# A nanobody against an HNH domain-containing protein from Cytophagales

The starting design is a 119-residue nanobody that uses all three CDRs to meet an HNH domain-containing protein from Cytophagales. Numbering is sequential along each chain, not by an antibody scheme. All structures and binding outcomes here are computed, not measured.

Target sequence: MTGKWSKKSWTGESSAFYQTTKWKNFRKKIIEETPLCELCSQYGFVNAGKIADHIIPRSICEDLEYEVDNIQILCEDFEGGTNCHSQKTAQSRNIKLIESFIDEMENGKLQYICTEKKKKKLFELLKEKGLK

Starting nanobody: QVQLVESGGGLVQPGGSLRLSCAASGSDFRKLLMGWYRQAPGEQRESVASMNSNGGANYADSVKGRFTISRDNAKNTVALQMNSLKPEDTAVYYCHALRFSGYGPEEYWGQGTQVTVSS

The two are predicted to dock like this:
Amino acid sequence: MTGKWSKKSWTGESSAFYQTTKWKNFRKKIIEETPLCELCSQYGFVNAGKIADHIIPRSICEDLEYEVDNIQILCEDFEGGTNCHSQKTAQSRNIKLIESFIDEMENGKLQYICTEKKKKKLFELLKEKGLK
Amino acid sequence: QVQLVESGGGLVQPGGSLRLSCAASGSDFRKLLMGWYRQAPGEQRESVASMNSNGGANYADSVKGRFTISRDNAKNTVALQMNSLKPEDTAVYYCHALRFSGYGPEEYWGQGTQVTVSS
């Protein structure tokens, strides 16, 4: 599917979540506390934070959608530059099960999908929830 | 694959100036985060200046006000203008690029260019 650029709002359900007041307030608070892209910062670069990204996507596990430890702040580049969010999305698009996602974060192609600091916190959260 | 080639190093007296240049190829230049690092003998490599994709620049405290990073998207180059050079600026200077791909972060380094500040 070429479709991430052509059909952003094709479901409406995903779009509806991001339009809720609860999400907007949650996002605003996190970005105020973490105003820079976390991935870029880990590698010594300063880029404005634009996206509150679900490390484990909502499509895989909705129960984590408001967990701060499942959120990282990423940059966005409209000109197709170093867009950390788009690159993360491309890395993970074919993984549908939470167990597979976690395994890829530990041992596979998703080892760099978030910062090392955030990965440690997320794994602690997953253990508390009985998902790891 | 991204390739980085530095130029412009040399010997200069204290108080002098040099302009380093780094030519990048093998990727859409606008997608690269670009910066300069340096390494003196026996020291760890340290960040000197960096430039994000929107043109924002950041500098090490030791070079603020003396060094200026700039990029030229038409020529696919990043430059470091170094003014008021001091002996402690003597180091090998490396061009650095970061690109995020579908396989994760990719860092690229040039071969380095020597800058020597000596009487």

Binder residues L33, S50, H96 and L98 gather around F45, in a target loop, while L98, P105 and E107 lie against the target's helical Y43. The binder's N52 hydrogen-bonds to target N47 and the V46 backbone, and its N58 rests on V46. In CDR3, F100 contacts target C40, T82, C84 and Q87, and P105 reaches target Y112. Each mutant is built from the current lead, initially this design, and compared with it.

## The rim near target G81 and Q91

The first mutant is K31->R/S101->D. K31, in CDR1, grazes target G80 and G81, and S101, in CDR3, grazes target Q87 and Q91. This mutant is predicted to bind worse and is set aside. It yields no reliable pose, so contacts cannot explain the loss, and neither replacement can be singled out.

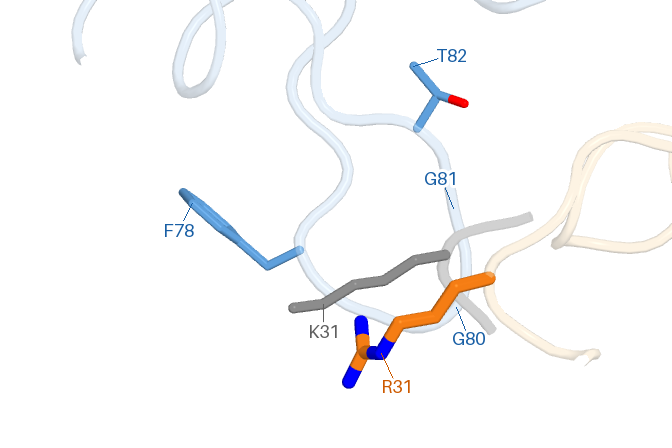
K31->R near target F78, G80, G81 and T82, with the old side chain gray, the new one orange and target residues blue. Only one of the repeated predictions is pictured each time, with dashes for its possible hydrogen bonds; the description keeps to bonds found in a majority of the models.

G102->D alters a CDR3 glycine that brushes target Q87 and Q91. Carrying it, the binder is predicted to bind better, and the mutant becomes the current lead. The aspartate only skims Q91, so direct contacts do not account for the gain. Replacing glycine may restrain the loop.

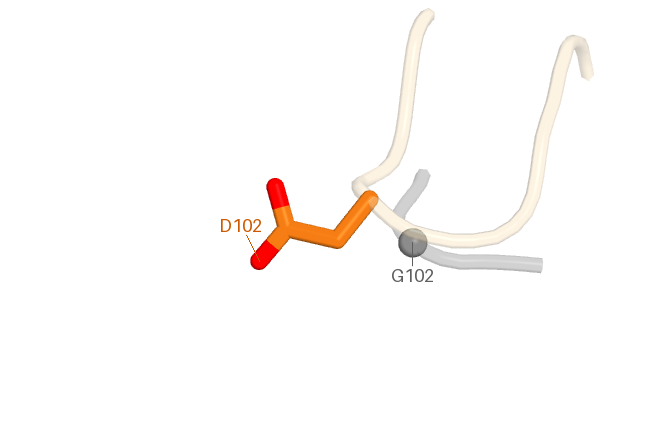
G102->D, with the old binder laid onto the new pose and no target residue close enough to draw.

S53->D/D102->H changes that aspartate again, along with a CDR2 serine that has no stable target contact. As a result, predicted affinity rises, and both replacements are carried forward. D53 lies against target G81 and T82 and hydrogen-bonds to T82 and its backbone, while the H102 backbone bonds to target Q91. A carboxylate is a natural partner for threonine, but either replacement could supply the gain.

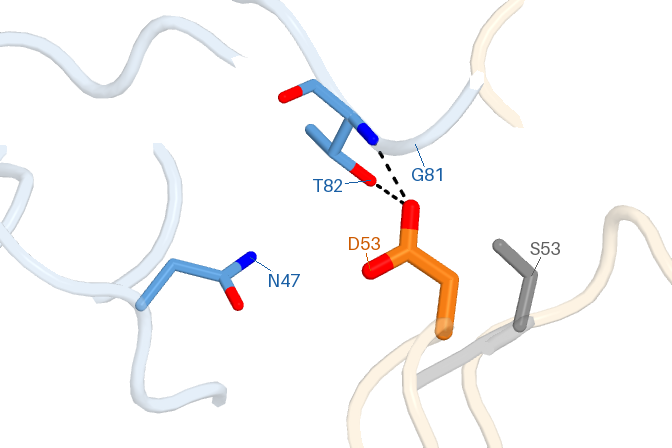
S53->D beside target N47, G81 and T82.

In the current lead, binder S101 makes a backbone hydrogen bond to target Y112. Carrying S101->T, the binder is expected to attach with about equal firmness, and serine stays. The bond persists, probably because a main-chain interaction asks little of the side chain.

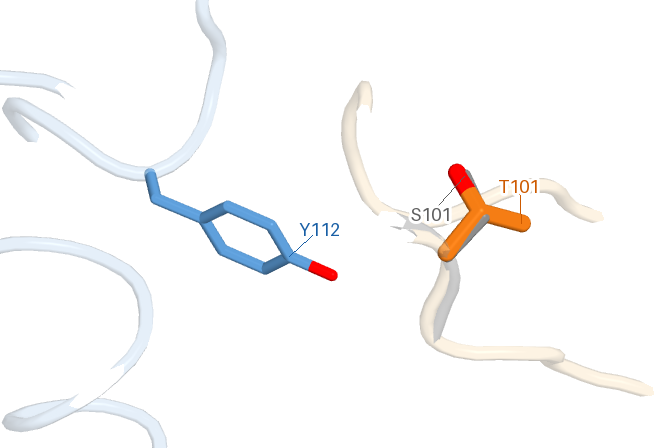
S101->T beside target Y112.

## The surface around target Y43 and F45

H96->N/Y103->W replaces CDR3 residues that respectively rest on target F45 and graze target Q91, Q111 and Y112. The pair is predicted to make the binder stick far less tightly and is dropped. No dependable pose emerges. Losing the histidine ring against F45 could be responsible, as could the bulkier tryptophan.

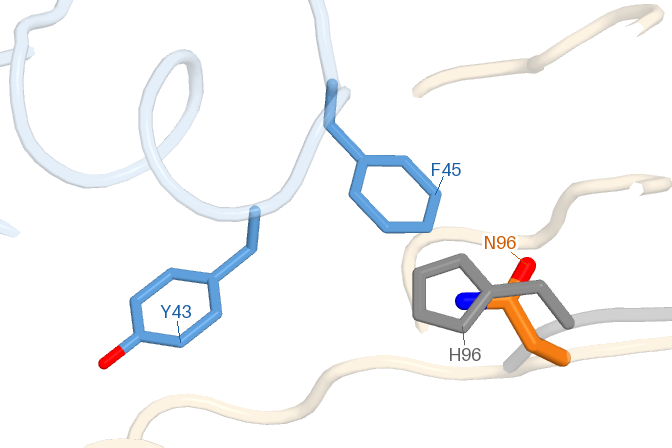
H96->N near target Y43 and F45.

L33->I rearranges a CDR1 side chain that also contacts target F45. The prediction classes it as strongly affinity-lowering, so leucine remains. The mutant has no credible pose. Since the two residues are equally large and similarly hydrophobic, shape is the likely issue: isoleucine branches closer to the backbone.

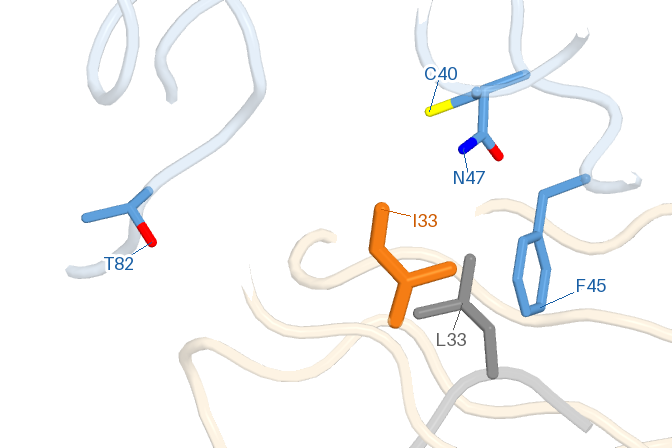
L33->I near target C40, F45, N47 and T82.

P105->A removes a CDR3 proline lying against target Y43, Q111 and Y112. This mutant is predicted to bind far worse and is not kept. Alanine retains only Y43, and new hydrogen bonds, from binder Y37 to the target Y43 backbone and from the binder S101 backbone to target Q87, do not compensate. Proline probably both bridges the tyrosines and stiffens the loop.

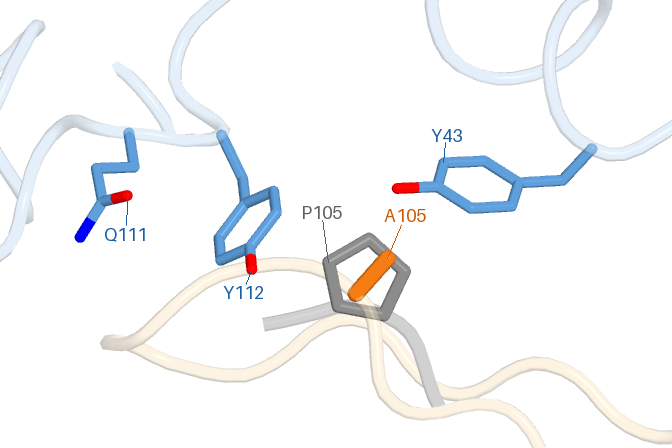
P105->A beside target Y43, Q111 and Y112.

Binder S50, in CDR2, touches target F45 and hydrogen-bonds to the target G44 backbone. Carrying S50->G, the binder is predicted to bind worse than the current lead, which stands. Glycine hardly reaches either residue, although binder Y37 gains a bond to the target backbone at Y43, and binder N58 gains bonds at G44 and V46. The serine apparently fills a small space while satisfying a backbone polar group.

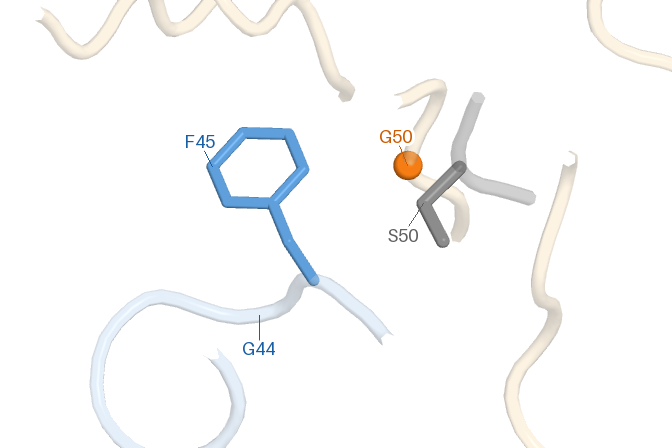
S50->G beside target G44 and F45.

L98->Y enlarges a CDR3 residue seated on target Y43 and F45. Predicted affinity is essentially neither gained nor lost, and leucine is retained. Tyrosine keeps those contacts and adds target C40. Binder F100 trades target T82 for L39 and K88, binder D53 loses a hydrogen bond to T82, and the binder S101 backbone gains one to target Q91. The ring seems to fit, with gains and losses balancing.

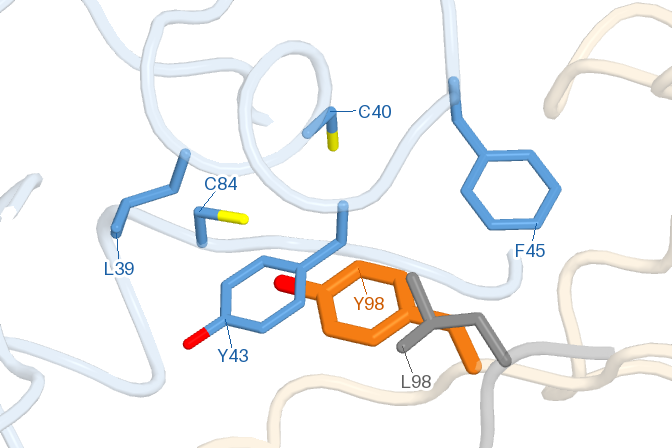
L98->Y among target L39, C40, Y43, F45 and C84.

S50->F puts a ring in place of the serine that meets target G44 and F45. Carrying it, the binder is expected to attach far less firmly, and it is discarded. No trustworthy pose is found. Phenylalanine cannot make serine's side-chain hydrogen bond and probably crowds the target loop. Together with the glycine mutant, this suggests a site for something small and polar.

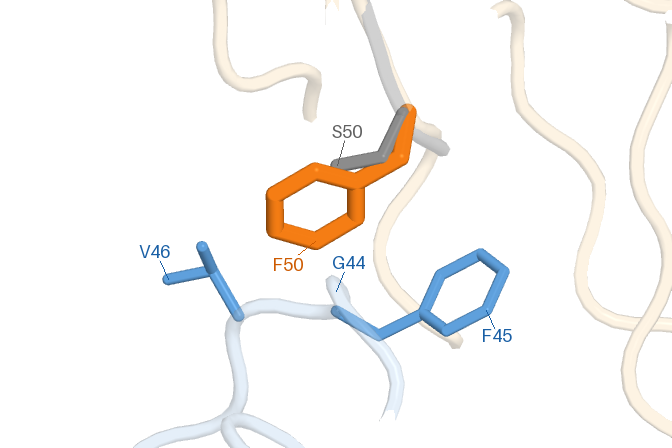
S50->F near target G44, F45 and V46, with the mutant laid onto the earlier design's pose.

D53->L/L98->P replaces the aspartate at target G81 and T82 and the leucine on target Y43 and F45. The combination is predicted to make the binder stick much less tightly and is not adopted. Its pose is unresolved. Leucine cannot reproduce the aspartate's hydrogen bonds, and proline may distort the base of CDR3, but their effects cannot be separated.

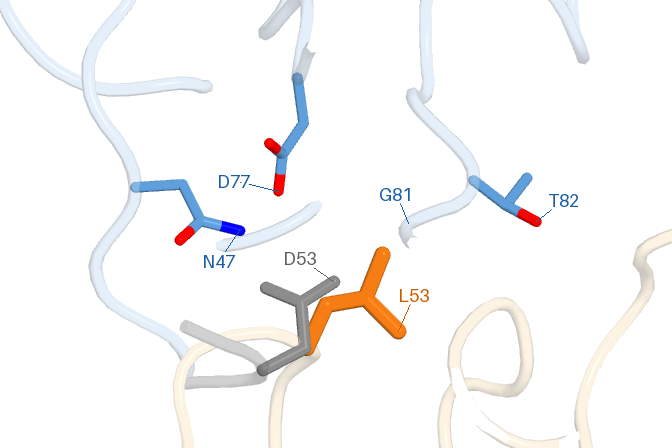
D53->L near target N47, D77, G81 and T82.

H96->V changes only the histidine resting on target F45. It is predicted to be strongly affinity-lowering, and histidine stays. Again there is no reliable pose. Neither valine nor the earlier asparagine offers a ring, which suggests that histidine's reach and flat face matter, though only valine is tested alone.

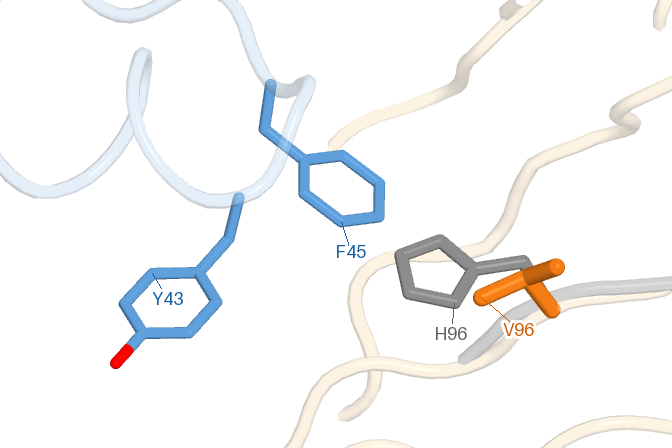
H96->V near target Y43 and F45, with the mutant laid onto the earlier design's pose.

## The target's F45–N47 loop and the surface near C84

N52->L replaces the CDR2 asparagine that hydrogen-bonds to target N47 and the V46 backbone. This mutant is predicted to bind far better and becomes the current lead. Leucine gives up those bonds and instead lies against target F45 and N47. Covering more of the phenylalanine is probably worth more than polar bonds that must compete with water.

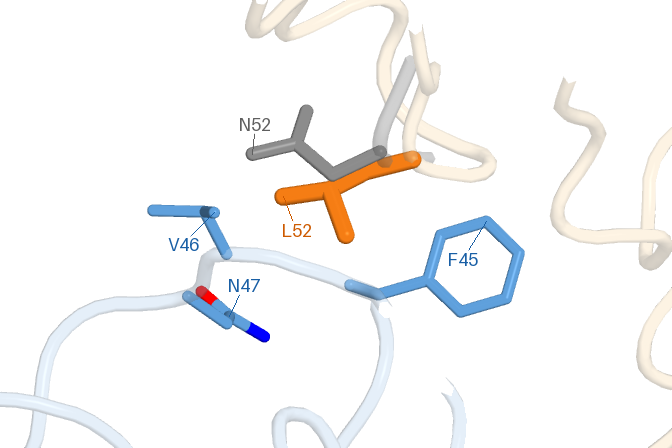
N52->L beside target F45, V46 and N47.

L98->R introduces a charge where leucine contacts target Y43 and F45. Carrying it, the binder is predicted to bind far worse than the current lead, which is unchanged. No convincing pose results. Because tyrosine is tolerated here, the cost of burying a charge is a likelier cause than size alone.

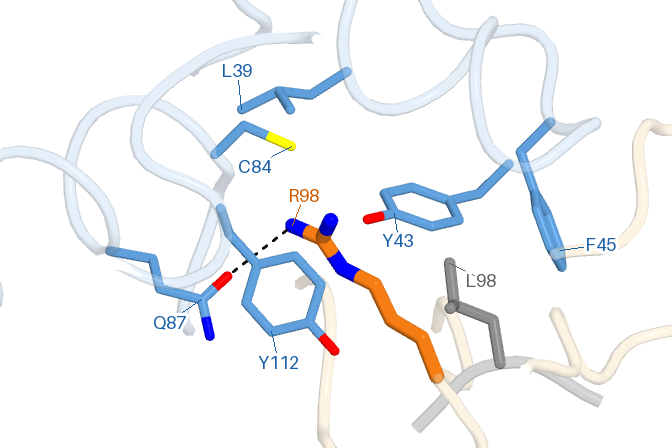
L98->R near target L39, Y43, F45, C84, Q87 and Y112.

F100->M/S101->D alters neighbors in CDR3: F100 contacts target T82, C84 and Y112, and the S101 backbone bonds to Y112. Predicted affinity stays about level, and neither replacement is carried forward. Methionine keeps C84 and Y112 and exchanges T82 for target L39, while D101 preserves the backbone bond. A flexible hydrophobic chain can apparently stand in for the ring, at least in this pairing. Aspartate at 101, also present in the first mutant, is evidently not always harmful.

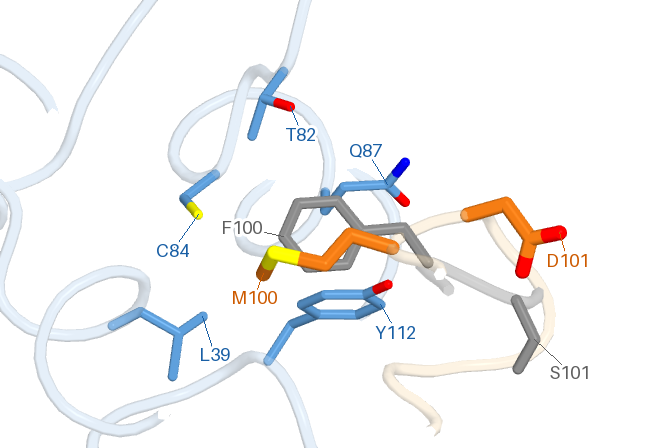
F100->M/S101->D beside target L39, T82, C84, Q87 and Y112.

N58->W enlarges the CDR2 residue resting on target V46. Carrying it, the binder is expected to attach less firmly, so asparagine remains. Tryptophan still contacts only V46. Binder D53 gains packing on target G81 and T82, and binder N54 bonds to target D77, but target Y112 loses its contact with binder F100 and its bonds to the binder's S101 and G104 backbones. The bulky ring may tilt the nanobody toward CDR2 at the expense of CDR3.

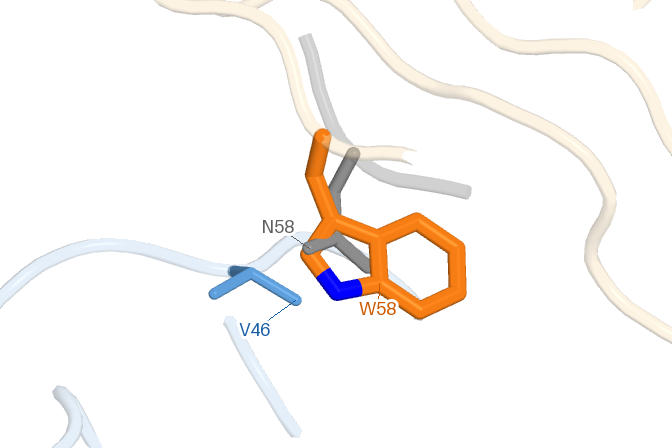
N58->W beside target V46.

## What the target wants from a binder

The best design overall is the N52->L mutant, which differs from the start by N52->L/S53->D/G102->H. It has a confidently modeled interface and is predicted to bind far better than the starting nanobody.

Final nanobody: QVQLVESGGGLVQPGGSLRLSCAASGSDFRKLLMGWYRQAPGEQRESVASMLDNGGANYADSVKGRFTISRDNAKNTVALQMNSLKPEDTAVYYCHALRFSHYGPEEYWGQGTQVTVSS

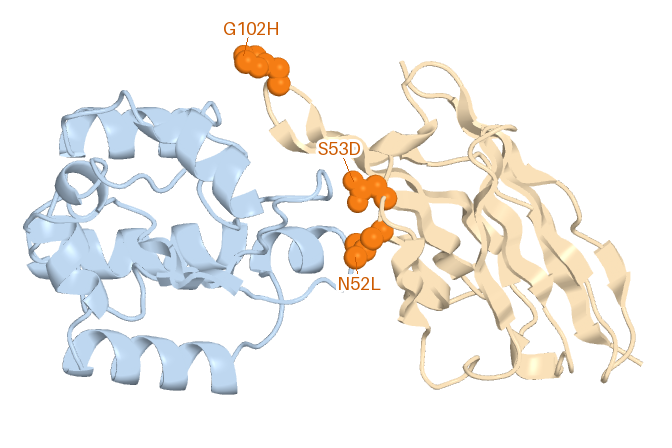
The whole final complex, with the target pale blue, the binder pale orange and side chains that differ from the start as orange spheres.

The predictions favor a close, largely nonpolar enclosure of target F45, with leucine at binder positions 33 and 52, histidine at 96, a small polar serine at 50, and leucine or tyrosine at 98. Beside it, they favor proline at binder 105, spanning target Y43 and Y112, and a hydrophobic side chain at 100 against target C84. Target Y112 also bonds to the binder backbone at 101 and 104, and the side chain at 101 appears fairly permissive. Aspartate at binder 53 supplies a hydrogen bond to target T82, although its benefit is seen only together with histidine at 102.

The predictions argue against isoleucine at binder 33, valine at 96, arginine at 98, alanine at 105, removal of the side chain at 50, and large rings at 50 or 58. Added hydrophobicity is favored only where its shape suits the target's surface.